The target is a histidine phosphatase family protein from the Patescibacteria group.

Target sequence (possibly one domain of the protein): MKHVYFLRHGQTLFNKKMRHQYASTPLSAEGRKQARAIADKIKELRIDYILTSPYERAKETAELVAEVVGNPPIECSDLLAELRRPKTLHGTSWFSPKSVFIMGLLYLFASRKNWHFSDEENLEEFRLRSKEALDYIASKEGKNILVVTHAGLMSNFISSIKHDGLDSLREYKRALWKTLRIGNCSFVSAKWSPRGKYGETLDGTWSVEEPITCPV

Starting nanobody binder, numbered sequentially along the chain: QVQLQESGGGTVQPGGSLKLSCSAAPESTLSRRAVGWFRQAPGQEREFVAGINWGGEFTYYADSVKGRFTISRDNAMNAVYLQMNSVKAEDTAVYYCAASSLRYLAGTRMEPDYWGQGTQVTVSS

The two are predicted to dock like this:
């Protein structure tokens, strides 16, 4: 049995300003404070392994938490990255005409499995990657695993565990609304229970507990 | 069915530079795949050198080449490149381009589904 804890990265200035972020966007001062505060709160969970998204905001959150919880190993994987949006949106306001138009198209065509606007990840690709990410996490040797990631991927994990994935537009819309409610340094506890004792390390059952809001 | 073609191999002096290219036929797009470079020196196992995810925003390097080699991709040209700078004698190997069915990498681990034929790089004075 593994205990898995999903943590959304700390605040960035682009979160605060409602802008589409770059891969390199760093934590704000408030984001670093959040990361240390949640780390103090989870100290007693005996985190023995950390997995992180390769985005700078997630890596920095993971490093700050690691310093407080005993410096467990940190492994980086782009399986844990956020839903990839079109590169042309980087740095733009959520409310700019470009952003509204493109995000509107992505929403309208969300159920089209082979459709893309440009270089983004569509819903089907994201759903499949989310399943691979859960298998990847389950494959790790740790017993108490912290996963530092993003609101969109966390929403998709929760949907995959509770609702058997994102198979419809209705489920996508529900996951999107949950994404809006997952604050920076929000924390979700989960368990993975293997089905067999030997040779079945990737075969098991996930369960999710109530999210914990960041204390700051 | 992805057919990969490496080019750019050859002989280079220690401290020199070389650029390897990996391309696929237009019908076999690389833009939806993670791509990597591996190398094999005589008597050694094939080892990971560098990898790049499908969008190009995440790159991974073996410790032995960090700071000297750069992987990049040009999806319009259906190509991936390995810029080798400050080469050393221990960089002498056959270099293989490899592509995965997957878009993503887990650090330096990659399980390629498709391999090129390889191109020889020899570092000699």
């Amino acid at each position: 049995m593994k205990h898995v804890y999903f943590l959304r990265h700390g605040q960035t200035l682009f979160n605060k300003k409602m802008r589409h972020q770059y891969a390199s966007t760093p934590l704000s001062a408030e984001g670093r404070k959040q990361a240390r505060a949640i780390a103090d709160k989870i100290k007693e969970l005996r985190i023995d392994y950390i997995l992180t998204s390769p985005y700078e905001r997630a890596k920095e959150t993971a490093e700050l938490v690691a310093e407080v919880v005993g410096n467990p190993p940190i492994e980086c994987s782009d399986l844990l990255a956020e839903l990839r949006r079109p590169k042309t949106l980087h740095g733009t306001s959520w409310f700019s005409p470009k952003s509204v138009f493109i995000m509107g198209l992505l929403y309208l065509f969300a159920s089209r499995k082979n459709w893309h606007f440009s270089d983004e990840e569509n819903l089907e690709e994201f759903r499949l990657r989310s399943k691979e990410a859960l298998d990847y996490i389950a494959s790790k040797e740790g017993k108490n695993i912290l996963v530092v990631t993003h609101a969109g991927l966390m929403s998709n994990f929760i949907s995959s565990i509770k609702h058997d994935g994102l198979d419809s537009l209705r489920e996508y819309k529900r996951a999107l609304w949950k994404t809006l409610r997952i604050g920076n340094c929000s924390f979700v506890s989960a368990k993975w229970s293997p089905r067999g004792k030997y040779g079945e390390t990737l075969d098991g059952t996930w369960s999710v507990e109530e999210p914990i809001t960041c204390p700051v | 069915q992805v057919q990969l073609q490496e080019s750019g191999g050859g002989t280079v002096q220690p401290g020199g530079s070389l650029k390897l290219s990996c391309s696929a036929a237009p019908e076999s797009t690389l833009s939806r795949r993670a791509v990597g470079w591996f190398r094999q020196a005589p008597g050694q196992e094939r080892e990971f050198v560098a990898g790049i995810n499908w969008g190009g925003e995440f790159t991974y390097y073996a410790d032995s080449v960090k700071g000297r080699f750069t992987i990049s991709r040009d999806n319009a040209m259906n190509a991936v490149y390995l810029q080798m700078n400050s080469v050393k004698a221990e960089d002498t190997a056959v270099y293989y381009c490899a592509a995965s069915s997957l878009r993503y990498l887990a650090g330096t681990r990659m399980e390629p589904d498709y391999w090129g034929q390889g191109t020889q790089v020899t570092v000699s004075s």

All structures and binding outcomes below are computed predictions, not measurements.

## Variant 1: positions 55 and 57

The binder's CDR2 takes two edits, G to W at position 55 and E to D at position 57. G55 only grazes target R84 and K87, while E57 forms a salt bridge with R84. Against the starting design, the pair is computed to be strongly favorable, and this variant becomes the reference.

The binder repositions, with W55 resting against target R84 and E121 and hydrogen bonding to the D119 backbone and, through its own backbone, to K87. D57 keeps the salt bridge and adds a hydrogen bond to target Y55, despite nearing the like-charged D78. Binder N53 also engages D78, although binder W54 leaves R84 and E121. The indole probably fills space that glycine leaves empty, but the edits are not separated here.

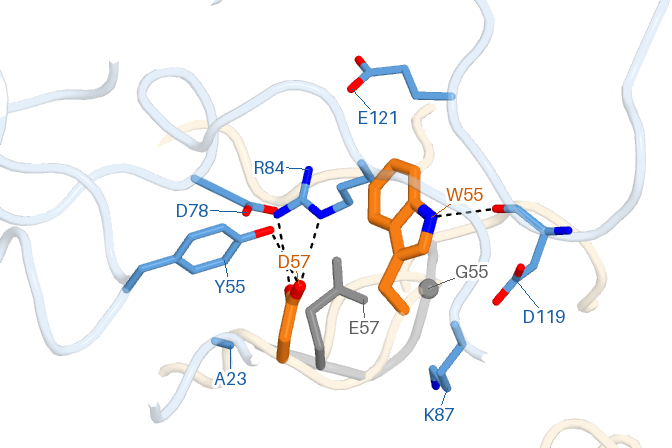
G to W at 55 and E to D at 57, with old side chains gray, new ones orange and target residues, including Y55, R84, K87 and D119, blue. In every panel, a dashed line is a polar contact in that particular model; the discussion ignores those that don't recur across predictions.

## Variant 2: positions 55 and 57

The edits are W to D at position 55 and D to V at position 57, replacing the ring beside target R84 and E121 and the carboxylate that meets Y55 and R84. The result is computed to be strongly unfavorable. No reliable binding arrangement emerges. Valine cannot form a salt bridge, and an aspartate at 55 may be repelled by target D119 and E121.

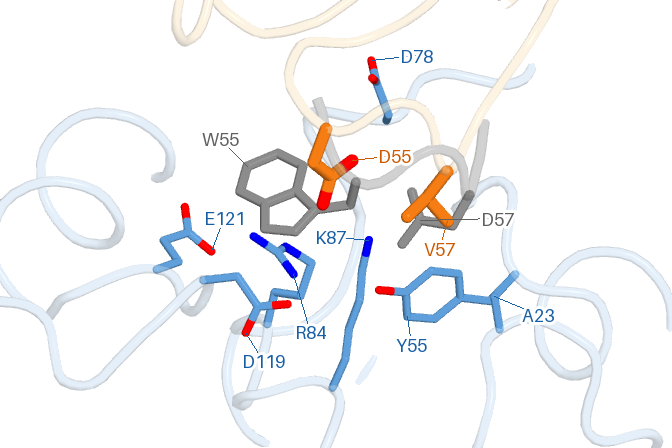
W to D at 55 and D to V at 57, with target Y55, R84, D119 and E121.

## Variant 3: positions 105 and 107

In CDR3, the edits are L to I at position 105 and G to D at position 107. The L105 backbone hydrogen bonds to target D78, and G107 has no persistent partner in the reference. This combination is computed to be favorable and is carried forward as the reference.

I105 preserves the backbone bond, and D107 likewise stays free of the target. Binder R103 gains hydrogen bonds to target H116 and the E120 backbone, while losing its packing against E125. Contacts at the edited positions do not explain the gain, which may come from loop shape.

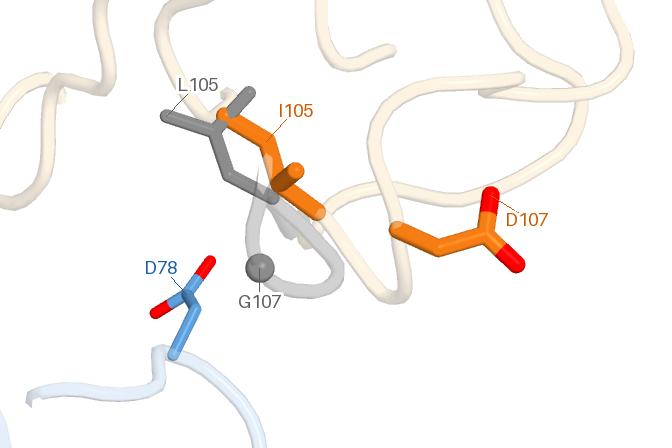
L to I at 105 and G to D at 107, with target D78.

## Variant 4: positions 105 and 106

This variant combines I to S at position 105 with A to F at position 106. I105 holds target D78 through its backbone, and A106 brushes L79 and E132. The pair is computed to be highly unfavorable. The binder shifts, S105 loses the bond, F106 finds no lasting partner, and binder D57 leaves target Y55. Serine may support the loop poorly, or the phenyl ring may not fit.

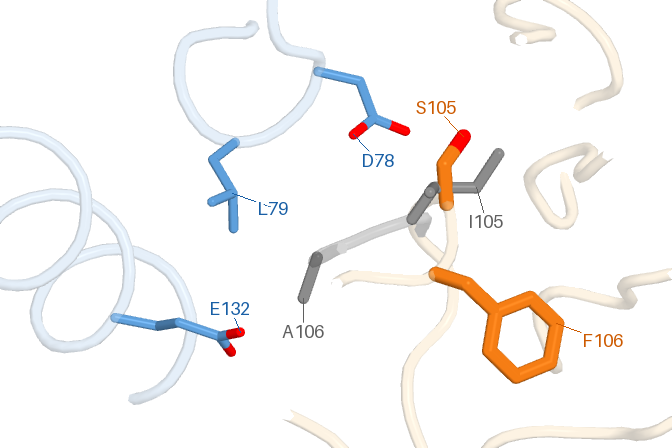
I to S at 105 and A to F at 106, with target D78, L79 and E132.

## Variant 5: positions 32 and 58

R to H at position 32, in CDR1, accompanies F to S at position 58, in CDR2. R32 lies against target H116 and bonds to the S118 backbone, while F58 covers P54, C76 and D78. Together the edits are computed to be markedly unfavorable. H32 makes no sustained contact, and S58 gains a hydrogen bond to D78 but loses C76. That bond probably cannot repay the lost reach of arginine and surface of phenylalanine.

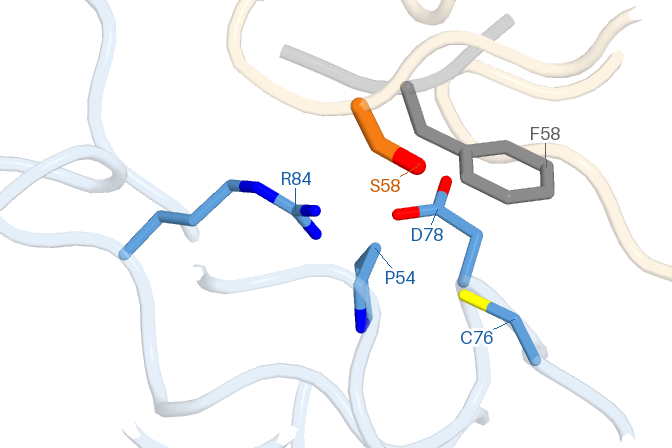
F to S at 58, with target P54, C76, D78 and R84.

## Variant 6: positions 104 and 105

Here the edits are Y to S at position 104 and I to R at position 105. Y104 sits against target L79 and R129 and hydrogen bonds to E132, next to the I105 backbone bond with D78. The outcome is computed to be strongly unfavorable. S104 disengages, R105 merely skims L79 and E132, and binder R32 gains bonds to target E120 and E125 as binder R103 releases H116 and E120. CDR3 appears to lose its grip on the target helices.

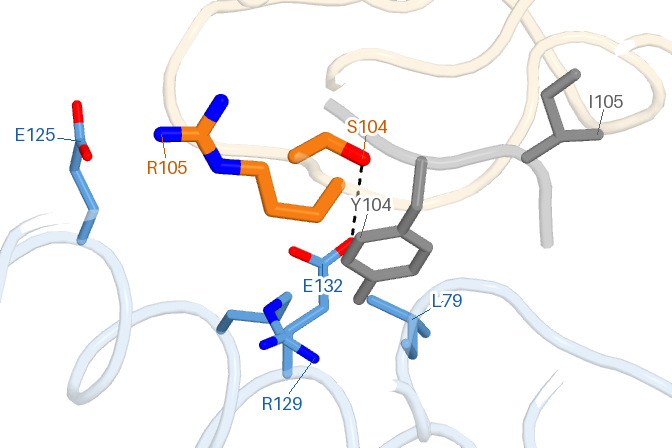
Y to S at 104 and I to R at 105, with target L79, E125, R129 and E132 and the old binder laid onto the new pose.

## Variant 7: positions 55 and 107

Two starting residues return, through W to G at position 55 and D to G at position 107. W55 contacts target R84, K87 and D119, whereas D107 has no regular partner. The double reversion is computed to be very unfavorable, and the model cannot place the binder with confidence. Loss of the indole is the likelier cause, though a loosened CDR3 may contribute. The starting design docks with both glycines, so their cost seems to depend on context.

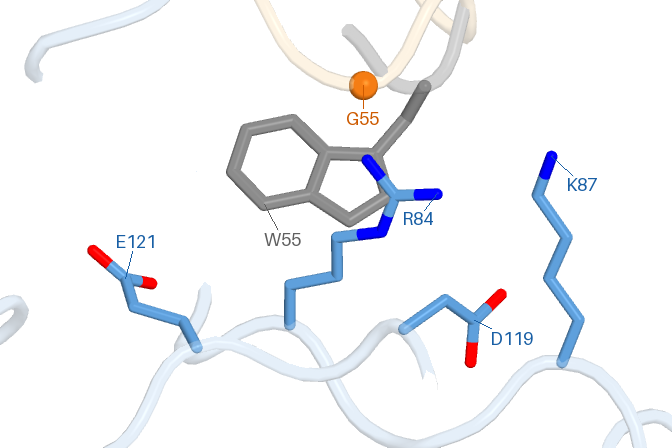
W to G at 55, with target R84, K87, D119 and E121.

## Variant 8: positions 55 and 104

W to L at position 55 is paired with Y to F at position 104. The old rings meet target R84, K87 and D119, and target L79, R129 and E132, respectively. These edits are computed to be strongly unfavorable, with no dependable complex. Both keep hydrophobic bulk but remove a hydrogen bond donor, suggesting that bulk alone is insufficient at one or both sites.

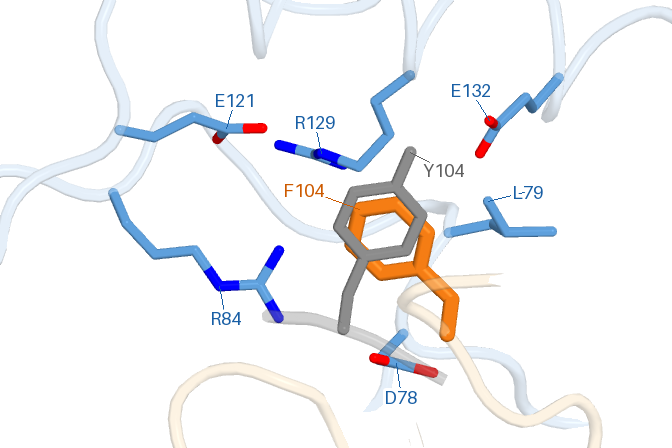
Y to F at 104, with target L79, R129 and E132.

## Variant 9: positions 32 and 58

The edits are R to S at position 32, which contacts target H116 and S118, and F to W at position 58, which contacts P54, C76 and D78. This pairing is computed to be highly unfavorable, and the binder's placement becomes uncertain. Serine probably cannot reach the target loop, and tryptophan may be too large for the patch.

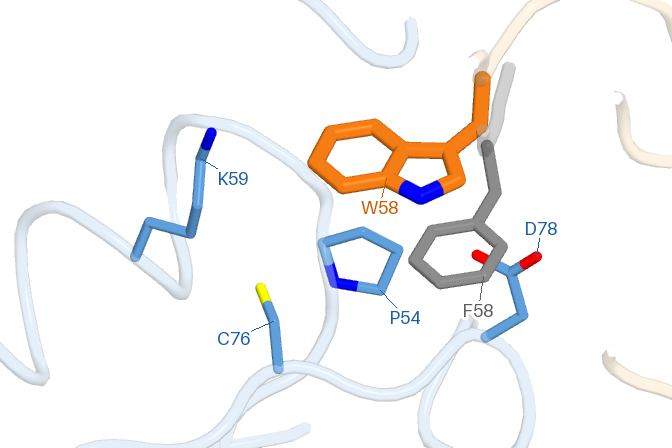
F to W at 58, with target P54, K59, C76 and D78.

## Variant 10: positions 103 and 104

CDR3 receives R to N at position 103 and Y to D at position 104. R103 bonds to target H116 and E120 and forms a salt bridge with E125, while Y104 engages L79, R129 and E132. The effect is computed to be strongly unfavorable. In a displaced pose, N103 and D104 make only glancing contact with D78 and L79, respectively, and the I105 backbone bond disappears. Shorter side chains and added negative charge probably suit this acidic surface poorly.

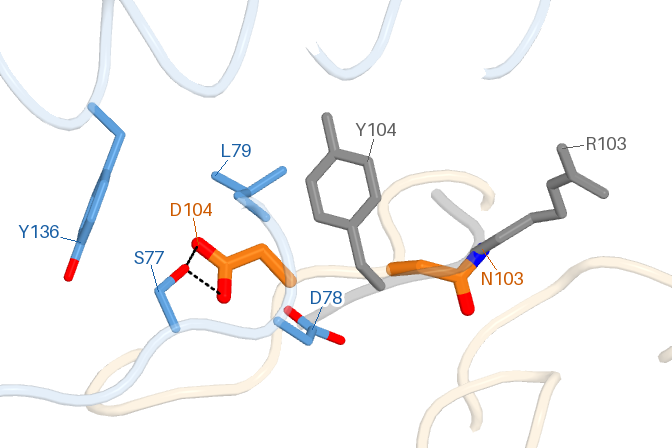
R to N at 103 and Y to D at 104, with target S77, D78, L79 and Y136 and the old binder laid onto the new pose.

## Variant 11: position 103

The sole edit is R to H at position 103, where arginine reaches target H116, E120 and E125. Histidine is computed to be favorable, and the variant becomes the reference.

H103 lies against E125 and hydrogen bonds to it. Binder R32 takes over bonding to the target E120 backbone, binder W54 bonds to the D119 backbone, and W55 regains E121. A compact ring may satisfy E125 while leaving its neighbors room to settle, so a salt bridge appears dispensable here.

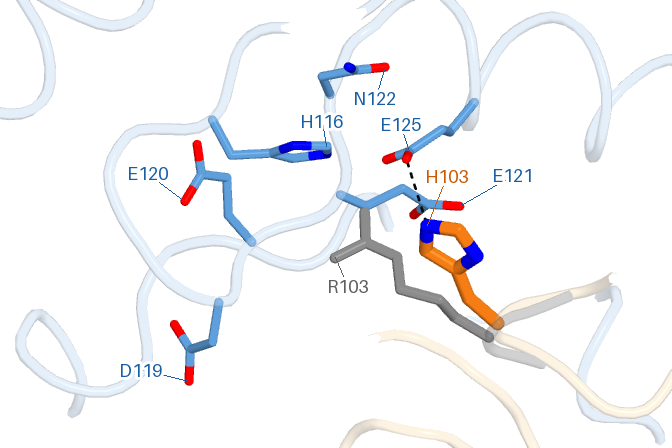
R to H at 103, with target H116, E120 and E125.

## Variant 12: positions 53 and 58

N to M at position 53 comes with F to Y at position 58. N53 hydrogen bonds to target D78, and F58 rests on P54 and D78. The variant is computed to be markedly unfavorable and yields no trustworthy pose. Methionine cannot replace the amide's bond, and the added hydroxyl at 58 may crowd the same site.

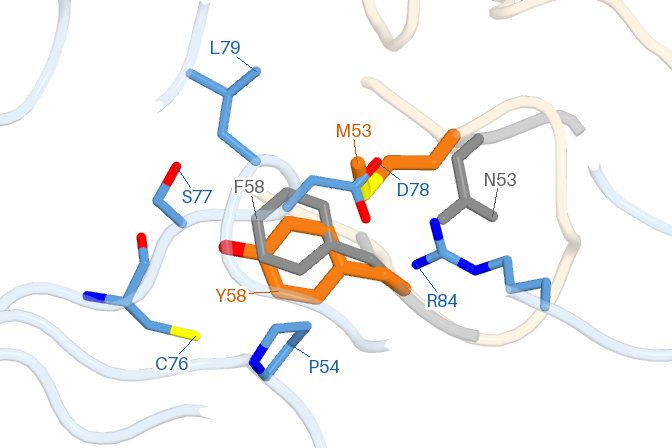
N to M at 53 and F to Y at 58, with target P54, C76 and D78 and the variant laid onto the earlier design's pose.

## Variant 13: positions 57 and 103

The edits are D to E at position 57 and H to R at position 103. D57 bonds to target Y55 and R84, and H103 to E125. Restoring these starting residues is computed to be strongly unfavorable. The pose moves, leaving E57 against target A23 and binder N53 detached from D78, although R103 pairs with E125. Because variant 3 accommodates R103 and differs only at 57, the longer glutamate probably drives the rearrangement.

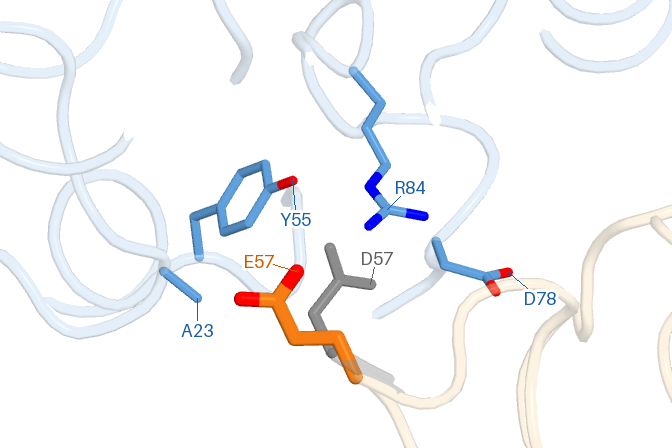
D to E at 57, with target A23, Y55, D78 and R84.

## Variant 14: positions 105 and 106

I to V at position 105 joins A to E at position 106. I105 makes the backbone bond to target D78, and A106 lightly touches L79 and E132. The change is computed to be very unfavorable. V105 retains the bond, but E106 presses against target E132, and binder H103 loses its hydrogen bond to E125. Repulsion between the glutamates is the likeliest cause, though valine is not tested alone.

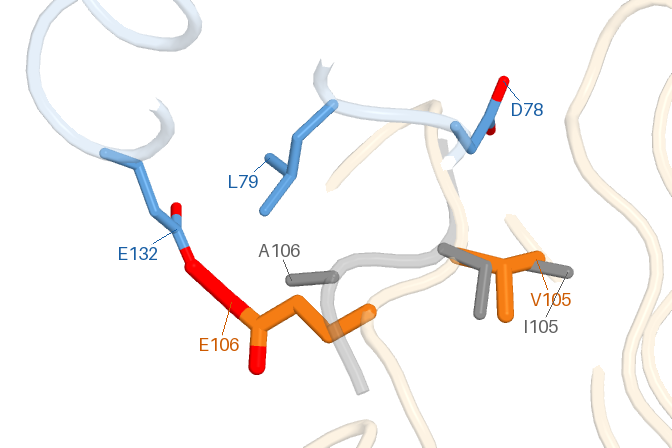
I to V at 105 and A to E at 106, with target D78, L79 and E132.

## Variant 15: positions 58 and 105

This variant carries F to I at position 58 and I to R at position 105. F58 covers target P54 and D78, and the I105 backbone also holds D78. The two are computed to be highly unfavorable. I58 contacts target P54 and Y55, while R105 forms a salt bridge with E132. That new pairing apparently fails to offset the lost D78 contacts and the broken bond between binder H103 and target E125.

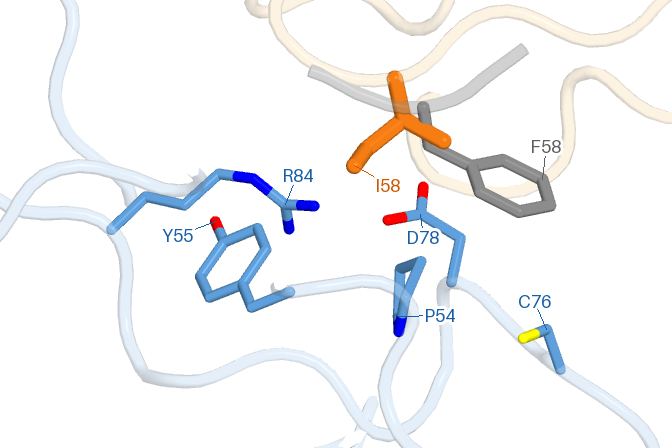
F to I at 58, with target P54, Y55, C76, D78 and R84.

## Variant 16: positions 53 and 55

The edits are N to S at position 53 and W to G at position 55. N53 bonds to target D78, and W55 contacts R84, K87, D119 and E121. Shrinking both is computed to be strongly unfavorable, and no credible docking is found. CDR2 probably loses its hold on both patches at once.

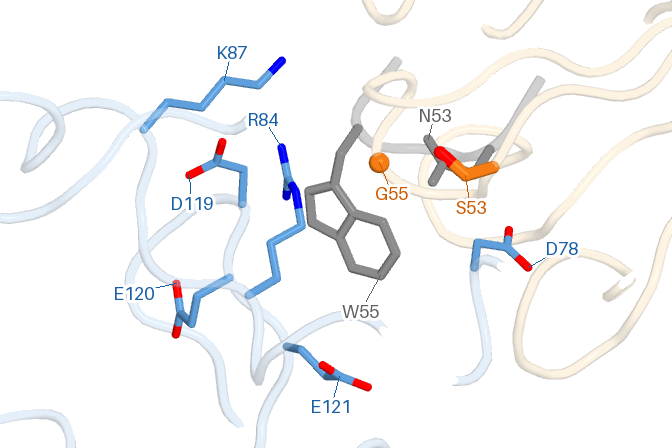
N to S at 53 and W to G at 55, with target D78, R84, K87, D119 and E121.

## Final design and target preferences

The best design is variant 11, which carries W55, D57, H103, I105 and D107. Its interface is confidently predicted, and it is computed to be far more favorable than the start.

Final sequence: QVQLQESGGGTVQPGGSLKLSCSAAPESTLSRRAVGWFRQAPGQEREFVAGINWWGDFTYYADSVKGRFTISRDNAMNAVYLQMNSVKAEDTAVYYCAASSLHYIADTRMEPDYWGQGTQVTVSS

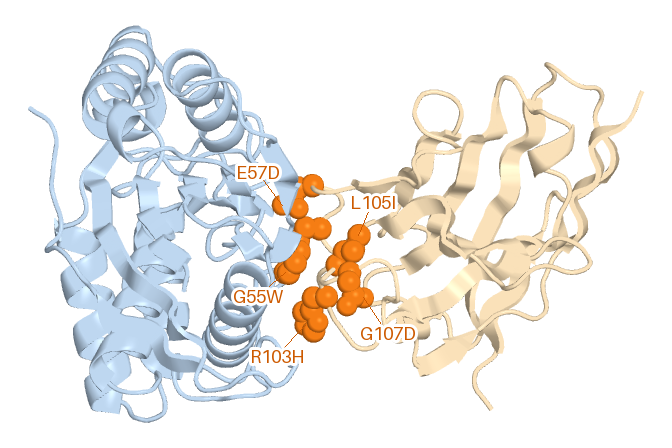
The whole final complex, with the target pale blue, the binder pale orange and side chains that differ from the start as orange spheres.

The predictions favor aromatic side chains that also donate hydrogen bonds: binder W55 beside target R84 and D119, H103 at E125, and Y104 across L79, R129 and E132. Around target D78, they favor an amide at binder position 53, a phenyl ring at 58 and an intact backbone bond from I105. A short carboxylate at binder position 57 suits target Y55 and R84, and the long R32 reaches the loop from H116 to E120.

They disfavor shrinking these anchors, stripping their donors, lengthening D57, or placing bulk or negative charge at binder position 106 beside target E132. Arginine at 105 also fares poorly, even when it gains a salt bridge. Only the preference for histidine at 103 comes from a lone edit, and the others are inferred from paired edits.